# Mutating a minibinder against a DjlA N-terminal domain protein

The surface this binder covered was mostly helical, a patch of leucine, methionine and phenylalanine side chains bordered by charged residues. It belongs to a co-chaperone DjlA N-terminal domain-containing protein from Flavobacteriales. All structures and outcomes below were computed, and none was measured in an assay.

Target sequence: MITYKEKLSLIGDMIELSKVDGKLHEREYEFIKMVADDLKVRDADFDELFKIPNELLVFKSEFKRIEHFYRLALLSHCDNHHHDREHEFLYQLGLKLGLNPFSIKRVLHEMEKSPTRMVEADLLFGIFKEQHN

Starting binder, with 72 residues and three helices: DELSPYARLITNHGLALFIIYKAYIRGKISKETAVDLIIELLSEFRRRKAKFNEDDDFDGIFLRIIEIIRAQ

Folding the sequences together gives this model.
Amino acid sequence: MITYKEKLSLIGDMIELSKVDGKLHEREYEFIKMVADDLKVRDADFDELFKIPNELLVFKSEFKRIEHFYRLALLSHCDNHHHDREHEFLYQLGLKLGLNPFSIKRVLHEMEKSPTRMVEADLLFGIFKEQHN
Amino acid sequence: DELSPYARLITNHGLALFIIYKAYIRGKISKETAVDLIIELLSEFRRRKAKFNEDDDFDGIFLRIIEIIRAQ
């Protein structure tokens, strides 16, 4: 069901995330390669994905980074097991994704206040648009 | 953006798995925390995947990463 183009898109997204903090760790490369091999992505196509400059990959990456951060935060809150540990984990993940630290804290705070743990999409993306004050 | 619903499921959970692994190898979370989060992520993935009647082995990537973390 998942197409070859969709497989390449996933690998490209992983490569983009690995570049958020400036350097690709060897174990991050190995992870991405292992996923690519499992998906039957050809080595030549995999290598070409690393040649794409950040600006060509990044044009919507903040939106994707916010969406992925929020989705993982929702998974954490649905489980509701290790609240303090999960908060620190989510904060560090948001930083790794290149998101504004104050915006990360605000989203996590708003989720705690919400009866359903959910945050409206307009509020979510609006928090990140406010940028650092 | 224009991903099929199943491709979106794969992408979202694959990226979440990578984010957890990245946090672990960078020392931001413990081995135990990483494994717990991956197990939870895998459970949610399987629940949602059941609606698509797909027989690929993407589940295996989660299990393999758990093994790698536990061996370290």
């Amino acid at each position: 069901m998942i197409t070859y183009k969709e497989k390449l898109s996933l690998i490209g997204d992983m490569i983009e995330l690995s570049k958020v903090d400036g350097k690709l760790h060897e174990r991050e490369y190995e992870f991405i390669k292992m996923v690519a091999d499992d998906l039957k992505v050809r080595d030549a196509d995999f290598d070409e994905l690393f040649k794409i400059p950040n600006e060509l990959l990044v044009f919507k990456s903040e939106f994707k980074r916010i969406e992925h951060f929020y989705r993982l935060a929702l998974l954490s809150h649905c489980d509701n097991h290790h609240h303090d540990r999960e908060h620190e984990f989510l904060y560090q993940l948001g930083l790794k994704l290149g998101l504004n630290p104050f915006s990360i804290k605000r989203v996590l705070h708003e989720m705690e206040k919400s009866p359903t743990r959910m945050v409206e999409a307009d509020l979510l993306f609006g928090i990140f648009k406010e940028q650092h004050n | 953006d224009e991903l099929s619903p199943y491709a979106r499921l794969i992408t979202n959970h694959g990226l979440a798995l990578f984010i957890i692994y990245k946090a672990y190898i960078r020392g931001k979370i413990s081995k135990e925390t990483a494994v717990d989060l991956i197990i939870e992520l895998l459970s949610e993935f399987r629940r949602r995947k059941a609606k698509f009647n797909e027989d690929d082995d993407f589940d295996g990537i989660f299990l393999r990463i758990i093994e790698i973390i536990r061996a370290q």

A script chose the mutations and applied each set to the working design, meaning the best one up to that point.

## N12D

The N12D variant was predicted to bind the target better than the starting binder. Asn12, in binder helix 1, had rested against target Arg71. Aspartate is nearly the same size but negatively charged, and it turned that contact into a salt bridge, which probably explained the gain. N12D was carried forward.

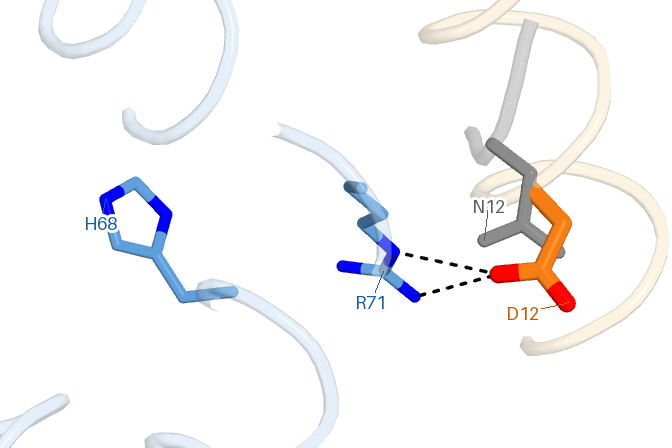
N12D beside target His68 and Arg71, with the old side chain gray, the new one orange and target residues blue. Each close-up shows one of several predicted models, with close polar atoms joined by dashes; the description keeps to bonds found in a majority of the models.

## F18Q/I65K

With F18Q/I65K, binding was expected to fall far below that of the working design. Binder Phe18 in helix 1 had sat among target Met14, Leu17, Ser18, Glu28, Phe31 and Ile32, while Ile65 in helix 3 covered target Phe31 and Met34. The variant could not be placed reliably on the target. Polar replacements presumably suited this greasy surface poorly, though their effects were not separated.

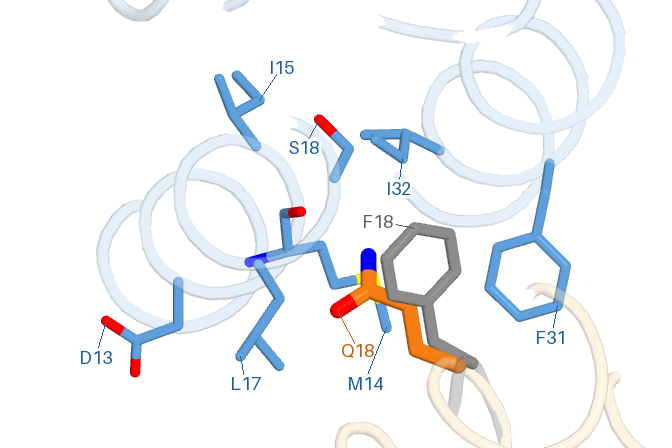
F18Q laid onto the working design's pose, near target Met14, Leu17, Phe31 and Ile32.

## A7H/E44S

A7H/E44S, when placed in the working design, shifted predicted binding very unfavorably. Binder Ala7 in helix 1 had fitted against target Ile2 and Glu6, whereas histidine reached only Glu6. Binder Leu3 and Ser4 also lost their hold on that glutamate. Position 44 in helix 2 had no steady contact before or after, so crowding by the histidine ring seemed the likelier cause.

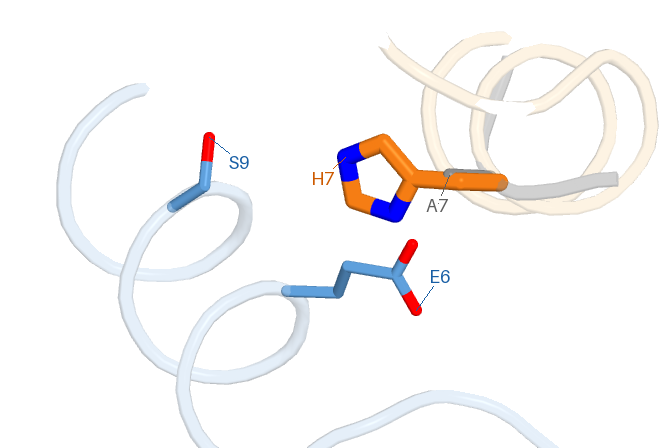
A7H near target Glu6 and Ser9, with the old binder laid onto the new pose.

## R8Y/L15F

The R8Y/L15F variant was one to drop, with weaker predicted binding. In helix 1, Tyr8 exchanged arginine's salt bridge to target Glu67 and contact with Phe63 for contacts with target Ala121 and Phe125. Binder Phe15 kept most of leucine's neighbors but lost target Leu10. A new salt bridge from binder Arg48 to target Glu120 apparently did not make up the difference.

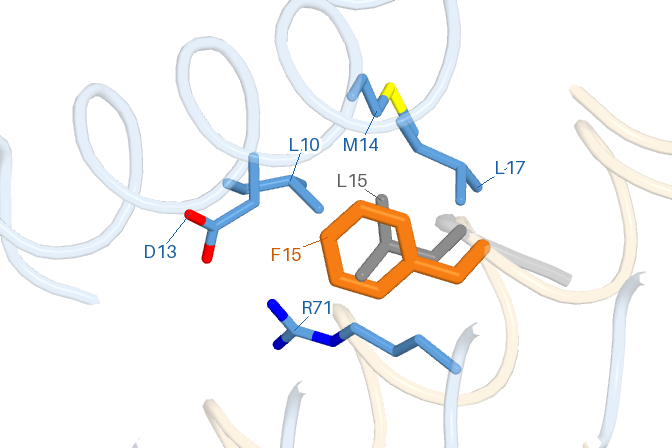
L15F among target Leu10, Asp13, Met14, Leu17 and Arg71.

## I25V/R26K

I25V/R26K was predicted to leave the binder better able to bind. Near the end of helix 1, the smaller Val25 still lay against target His25 and Arg27. Binder Arg26 had paired with target Glu28 and hydrogen-bonded to the backbone of target Lys23, while lysine paired with target Asp21 instead. The shorter side chains may have fitted this charged edge more easily, but neither could be credited alone. Both were kept.

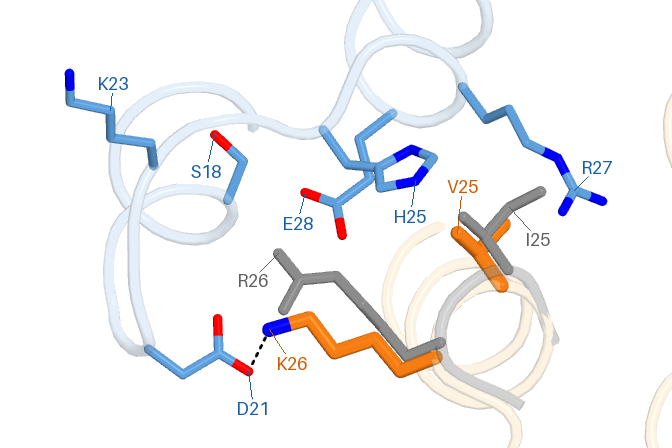
I25V/R26K beside target Asp21, Lys23, His25, Arg27 and Glu28.

## D12K/V25I

The D12K/V25I variant bound much worse in the predictions. Binder Asp12 by then only grazed target Met118 and Ala121. Lysine settled against that methionine, while binder His13 lost contact with it and binder Arg8 lost its salt bridge to target Glu67. The restored Ile25 added a contact with target Glu28. Since isoleucine had been tolerated earlier, the charge reversal was the stronger suspect.

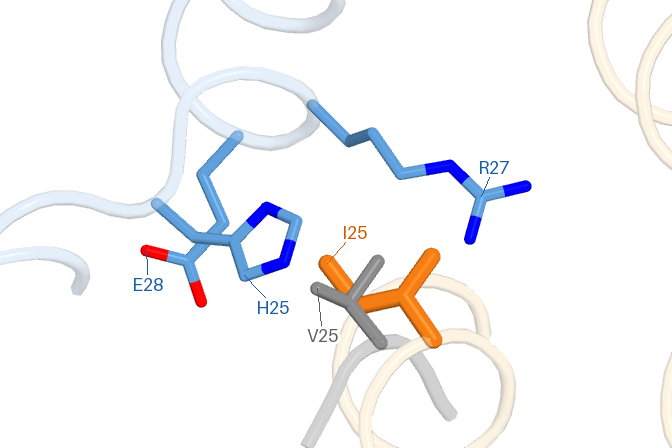
V25I beside target His25, Arg27 and Glu28.

## A16M/R64Y

With A16M/R64Y, binding was expected to increase over the working design. Binder Ala16 in helix 1 had touched target Met118, and the longer methionine reached target Leu74 as well. In helix 3, Tyr64 stayed against target Met34 but gave up arginine's salt bridge to target Asp38. Extra nonpolar contact plausibly outweighed that loss, and the pair joined the working design together.

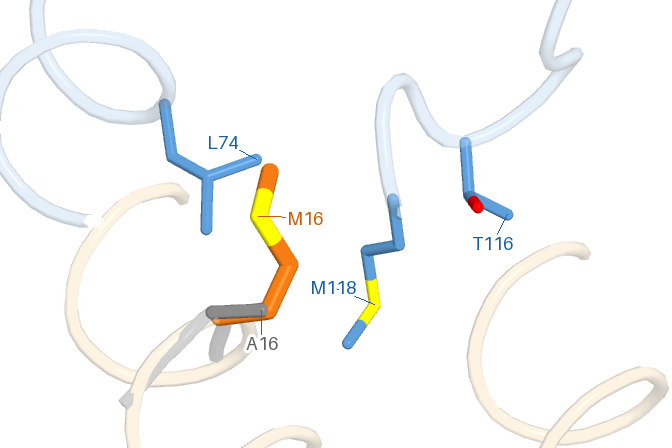
A16M near target Leu74, Thr116 and Met118.

## V25T/R48L

V25T/R48L left predicted binding about where it was. Binder Thr25, similar in shape to valine, still met target Arg27. Leu48 in helix 2 only brushed target Glu120, where arginine had made fuller contact. Both positions seemed fairly tolerant, but the working design stayed unchanged.

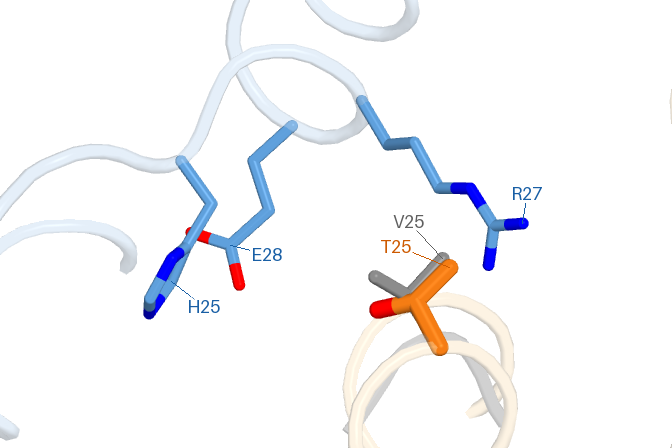
V25T beside target His25, Arg27 and Glu28.

## S4T/M16I

S4T/M16I was a discard, predicted to bind far worse. In the binder's opening loop, Ser4 had made a backbone hydrogen bond to target Glu6, which threonine hardly reached. Binder Ile16 met target Leu75 in place of Leu74 and Met118, and binder Ile19 lost target Leu74 and Cys78. Both replacements branch close to the backbone, which may have spoiled the fit even though binder Asp12 regained its salt bridge to target Arg71.

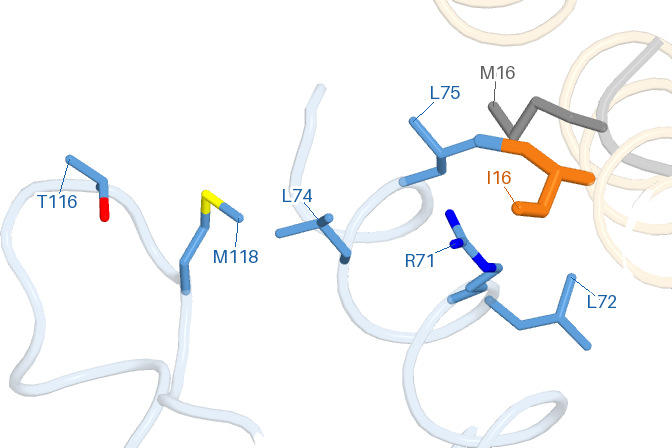
M16I near target Leu74, Leu75 and Met118.

## Y6V/R8N

Y6V/R8N was computed to leave the binder much less able to bind. Tyr6 in helix 1 had covered target Met1 and Ile2, but valine only skimmed Ile2. Binder Asn8 lost the salt bridge to target Glu67 and scarcely reached target Lys64. The binder shifted, suggesting that the longer side chains had helped hold this end of the helix in place.

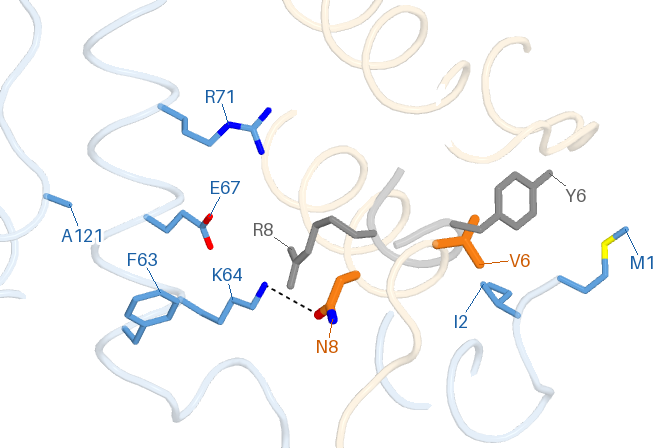
Y6V/R8N near target Met1, Ile2, Lys64 and Glu67.

## Y21L/F58K

The Y21L/F58K variant was predicted to bind far worse. Tyr21 in helix 1 had lain against target Arg27 and Phe31, and Phe58 in helix 3 against target Ile2 and Leu39. No dependable complex emerged, so the new contacts were unknown. Losing the rings, putting a charge beside nonpolar residues, or both could have been responsible.

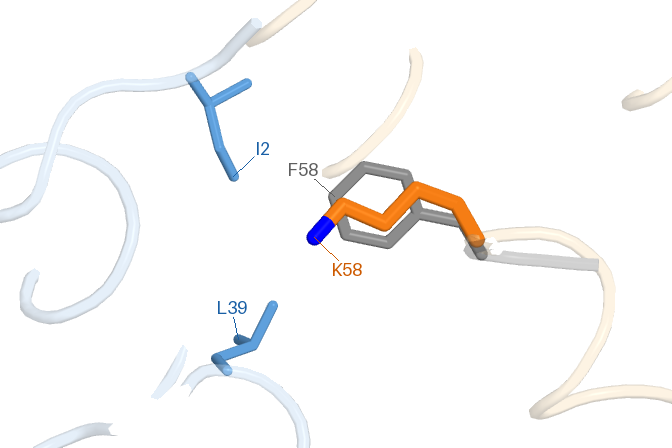
F58K laid onto the working design's pose, beside target Ile2 and Leu39.

## H13E

With H13E, binding was expected to drop steeply. His13 in helix 1 had rested on target Met118, whereas glutamate formed a salt bridge with target Arg71. The binder moved, and its Arg8 lost target Glu67 and Ala121. The new charge pair seemed to come at the price of a better overall fit.

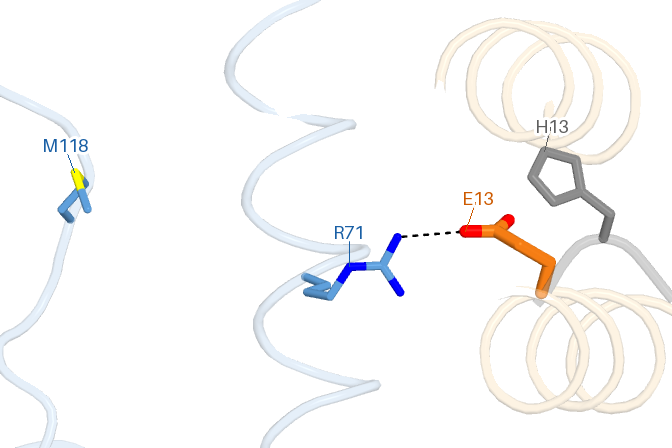
H13E with target Arg71 and Met118.

## Y21K

Y21K, placed in the working design, shifted modelled binding sharply for the worse. The binder adopted a different pose, with its Lys21 bridging to target Asp21 and Glu28, touching Val20 and hydrogen-bonding to the Ser18 backbone. Those contacts apparently could not replace a flat ring against target Arg27 and Phe31.

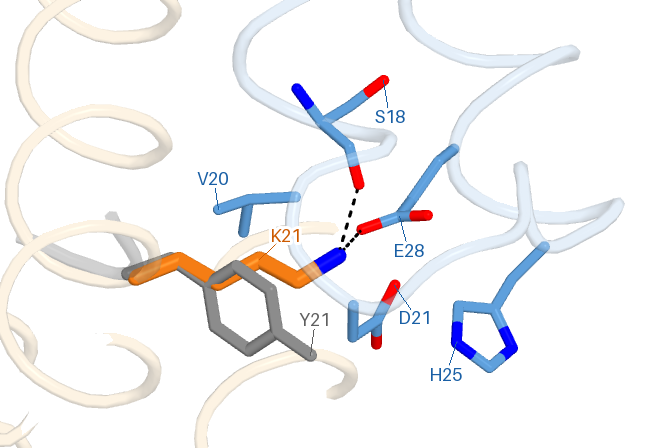
Y21K near target Ser18, Val20, Asp21 and Glu28, with the old binder laid onto the new pose.

## A7M/F18E

A7M/F18E was one to drop, with much weaker computed binding. It added bulk where binder Ala7 had met target Ile2 and Glu6, and put a charge where binder Phe18 had filled a largely nonpolar pocket. No trustworthy pose was found. Burying a carboxylate next to target Glu28 would probably be costly, although methionine may have contributed too.

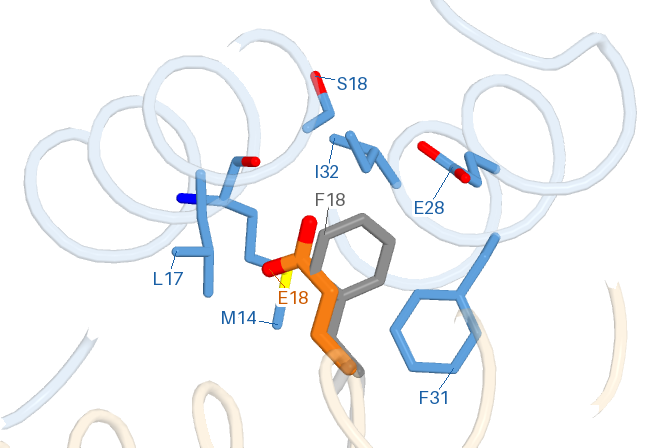
F18E laid onto the working design's pose, among target Met14, Leu17, Glu28 and Phe31.

## F18Y/Y21A

F18Y/Y21A was predicted to leave the binder far less able to bind. Binder Tyr18 kept the pocket contacts except target Glu28, and binder Ala21 kept target Phe31 but lost Arg27. Farther away, contacts with target Ile2, Glu6 and Leu10 were lost. Either the added hydroxyl or the missing ring could have unsettled helix 1.

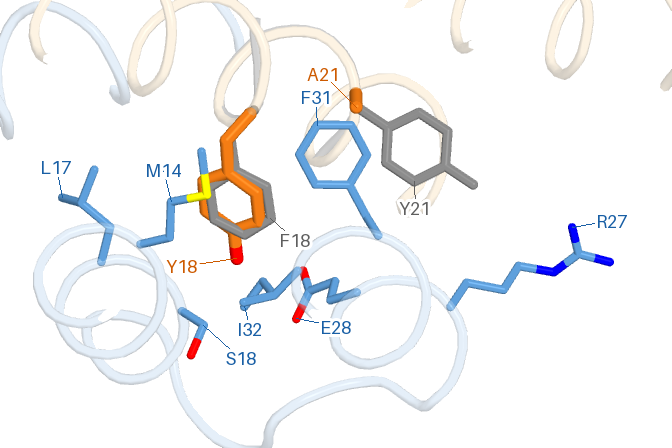
F18Y/Y21A near target Met14, Leu17, Arg27 and Phe31.

## L3Y/L41Q

The L3Y/L41Q variant was modelled as binding much worse. Tyr3 in the opening loop kept target Glu6 and added a hydrogen bond to target Ser9. Position 41 in helix 2 hardly met the target in either form, and binder Arg48 lost target Glu120. These contacts did not explain so large a drop.

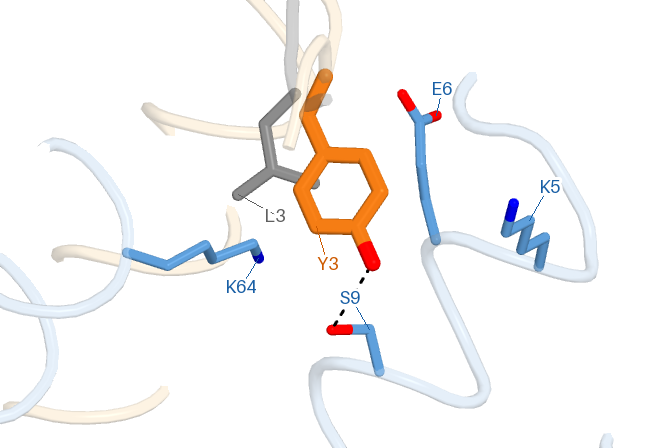
L3Y near target Lys5, Glu6, Ser9 and Lys64.

## I19M/E54P

With I19M/E54P, binding was expected to decrease greatly. Ile19 in helix 1 had spanned target Leu17, Leu74, Leu75 and Cys78, of which methionine kept only Leu17. In a binder loop, Pro54 lost glutamate's hydrogen bond to the backbone of target Met1. Either loss could have mattered, as could proline's constraint on the loop.

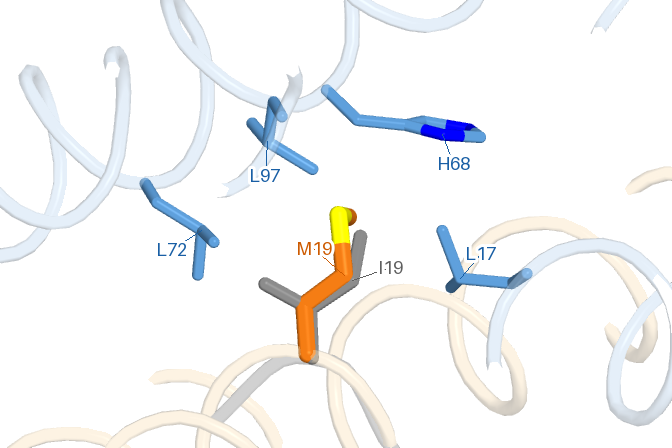
I19M near target Leu17, His68, Leu72 and Leu97, with the old binder laid onto the new pose.

## M16S/K22R

M16S/K22R moved predicted binding in an unfavorable direction. Binder Ser16 kept target Met118 but fell short of Leu74. In the same helix, Arg22 preserved lysine's salt bridges to target Asp21 and Glu28 but lost its hydrogen bond to the backbone of target Ser18. With charge conserved, reach and shape were the likely problems.

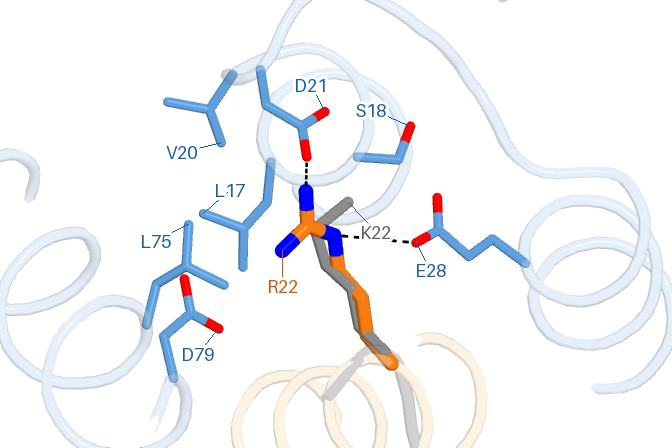
K22R among target Ser18, Asp21, Glu28 and Leu75.

## I10Q

I10Q was predicted to leave the binder much less able to bind. Ile10 in helix 1 had contacted only target Ile2, yet with glutamine the complex could not be modelled reliably. Isoleucine may have sealed a small hydrophobic patch or supported the binder's own fold.

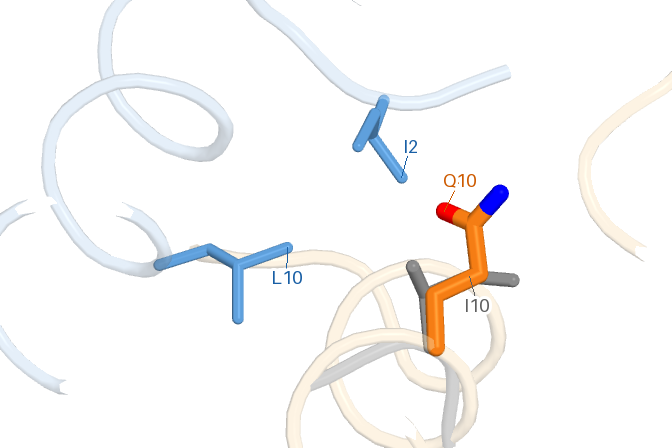
I10Q laid onto the working design's pose, near target Ile2 and Leu10.

## What the predictions favored

The best design carried N12D/A16M/I25V/R26K/R64Y. It was predicted to bind far better than the starting binder, with a confidently modelled interface.

Final sequence: DELSPYARLITDHGLMLFIIYKAYVKGKISKETAVDLIIELLSEFRRRKAKFNEDDDFDGIFLYIIEIIRAQ

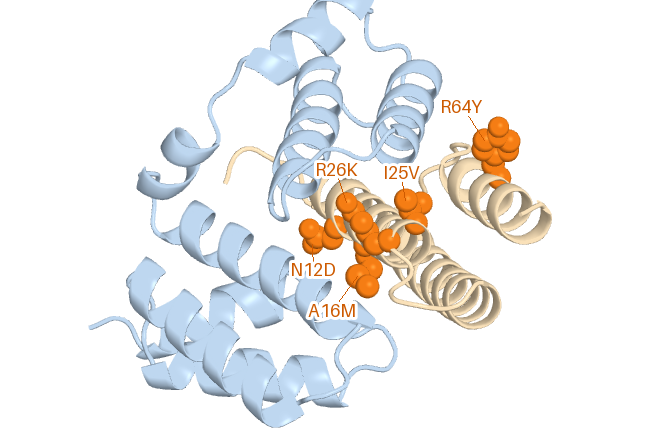
The final complex, with the target pale blue, the binder pale orange and side chains that differ from the start as orange spheres.

The predictions favored a hydrophobic face on binder helix 1, with Phe18 in the pocket around target Met14 and Phe31, Tyr21 against target Arg27 and Phe31, and Ile10 on target Ile2. Single mutations supported positions 10 and 21 directly. Paired mutations pointed less certainly to phenylalanine at 18, a small residue at 7, a long, unbranched nonpolar one at 16 and isoleucine at 19. Binder Phe58, Tyr64 and Ile65 extended the nonpolar contact along helix 3.

Around that face, the favored designs had binder Arg8 opposite target Glu67, binder Lys22 opposite target Asp21 and Glu28, and binder His13 on target Met118. Binder Asp12 and Lys26 were retained, although neither held a steady contact in the final model. Positions 25 and 48 appeared to allow some variation.

The predictions argued against polar or charged replacements on the hydrophobic face, extra bulk at position 7 and probably a positive charge at 12. They also disfavored new salt bridges that came with a displaced binder, as with glutamate at 13 and lysine at 21.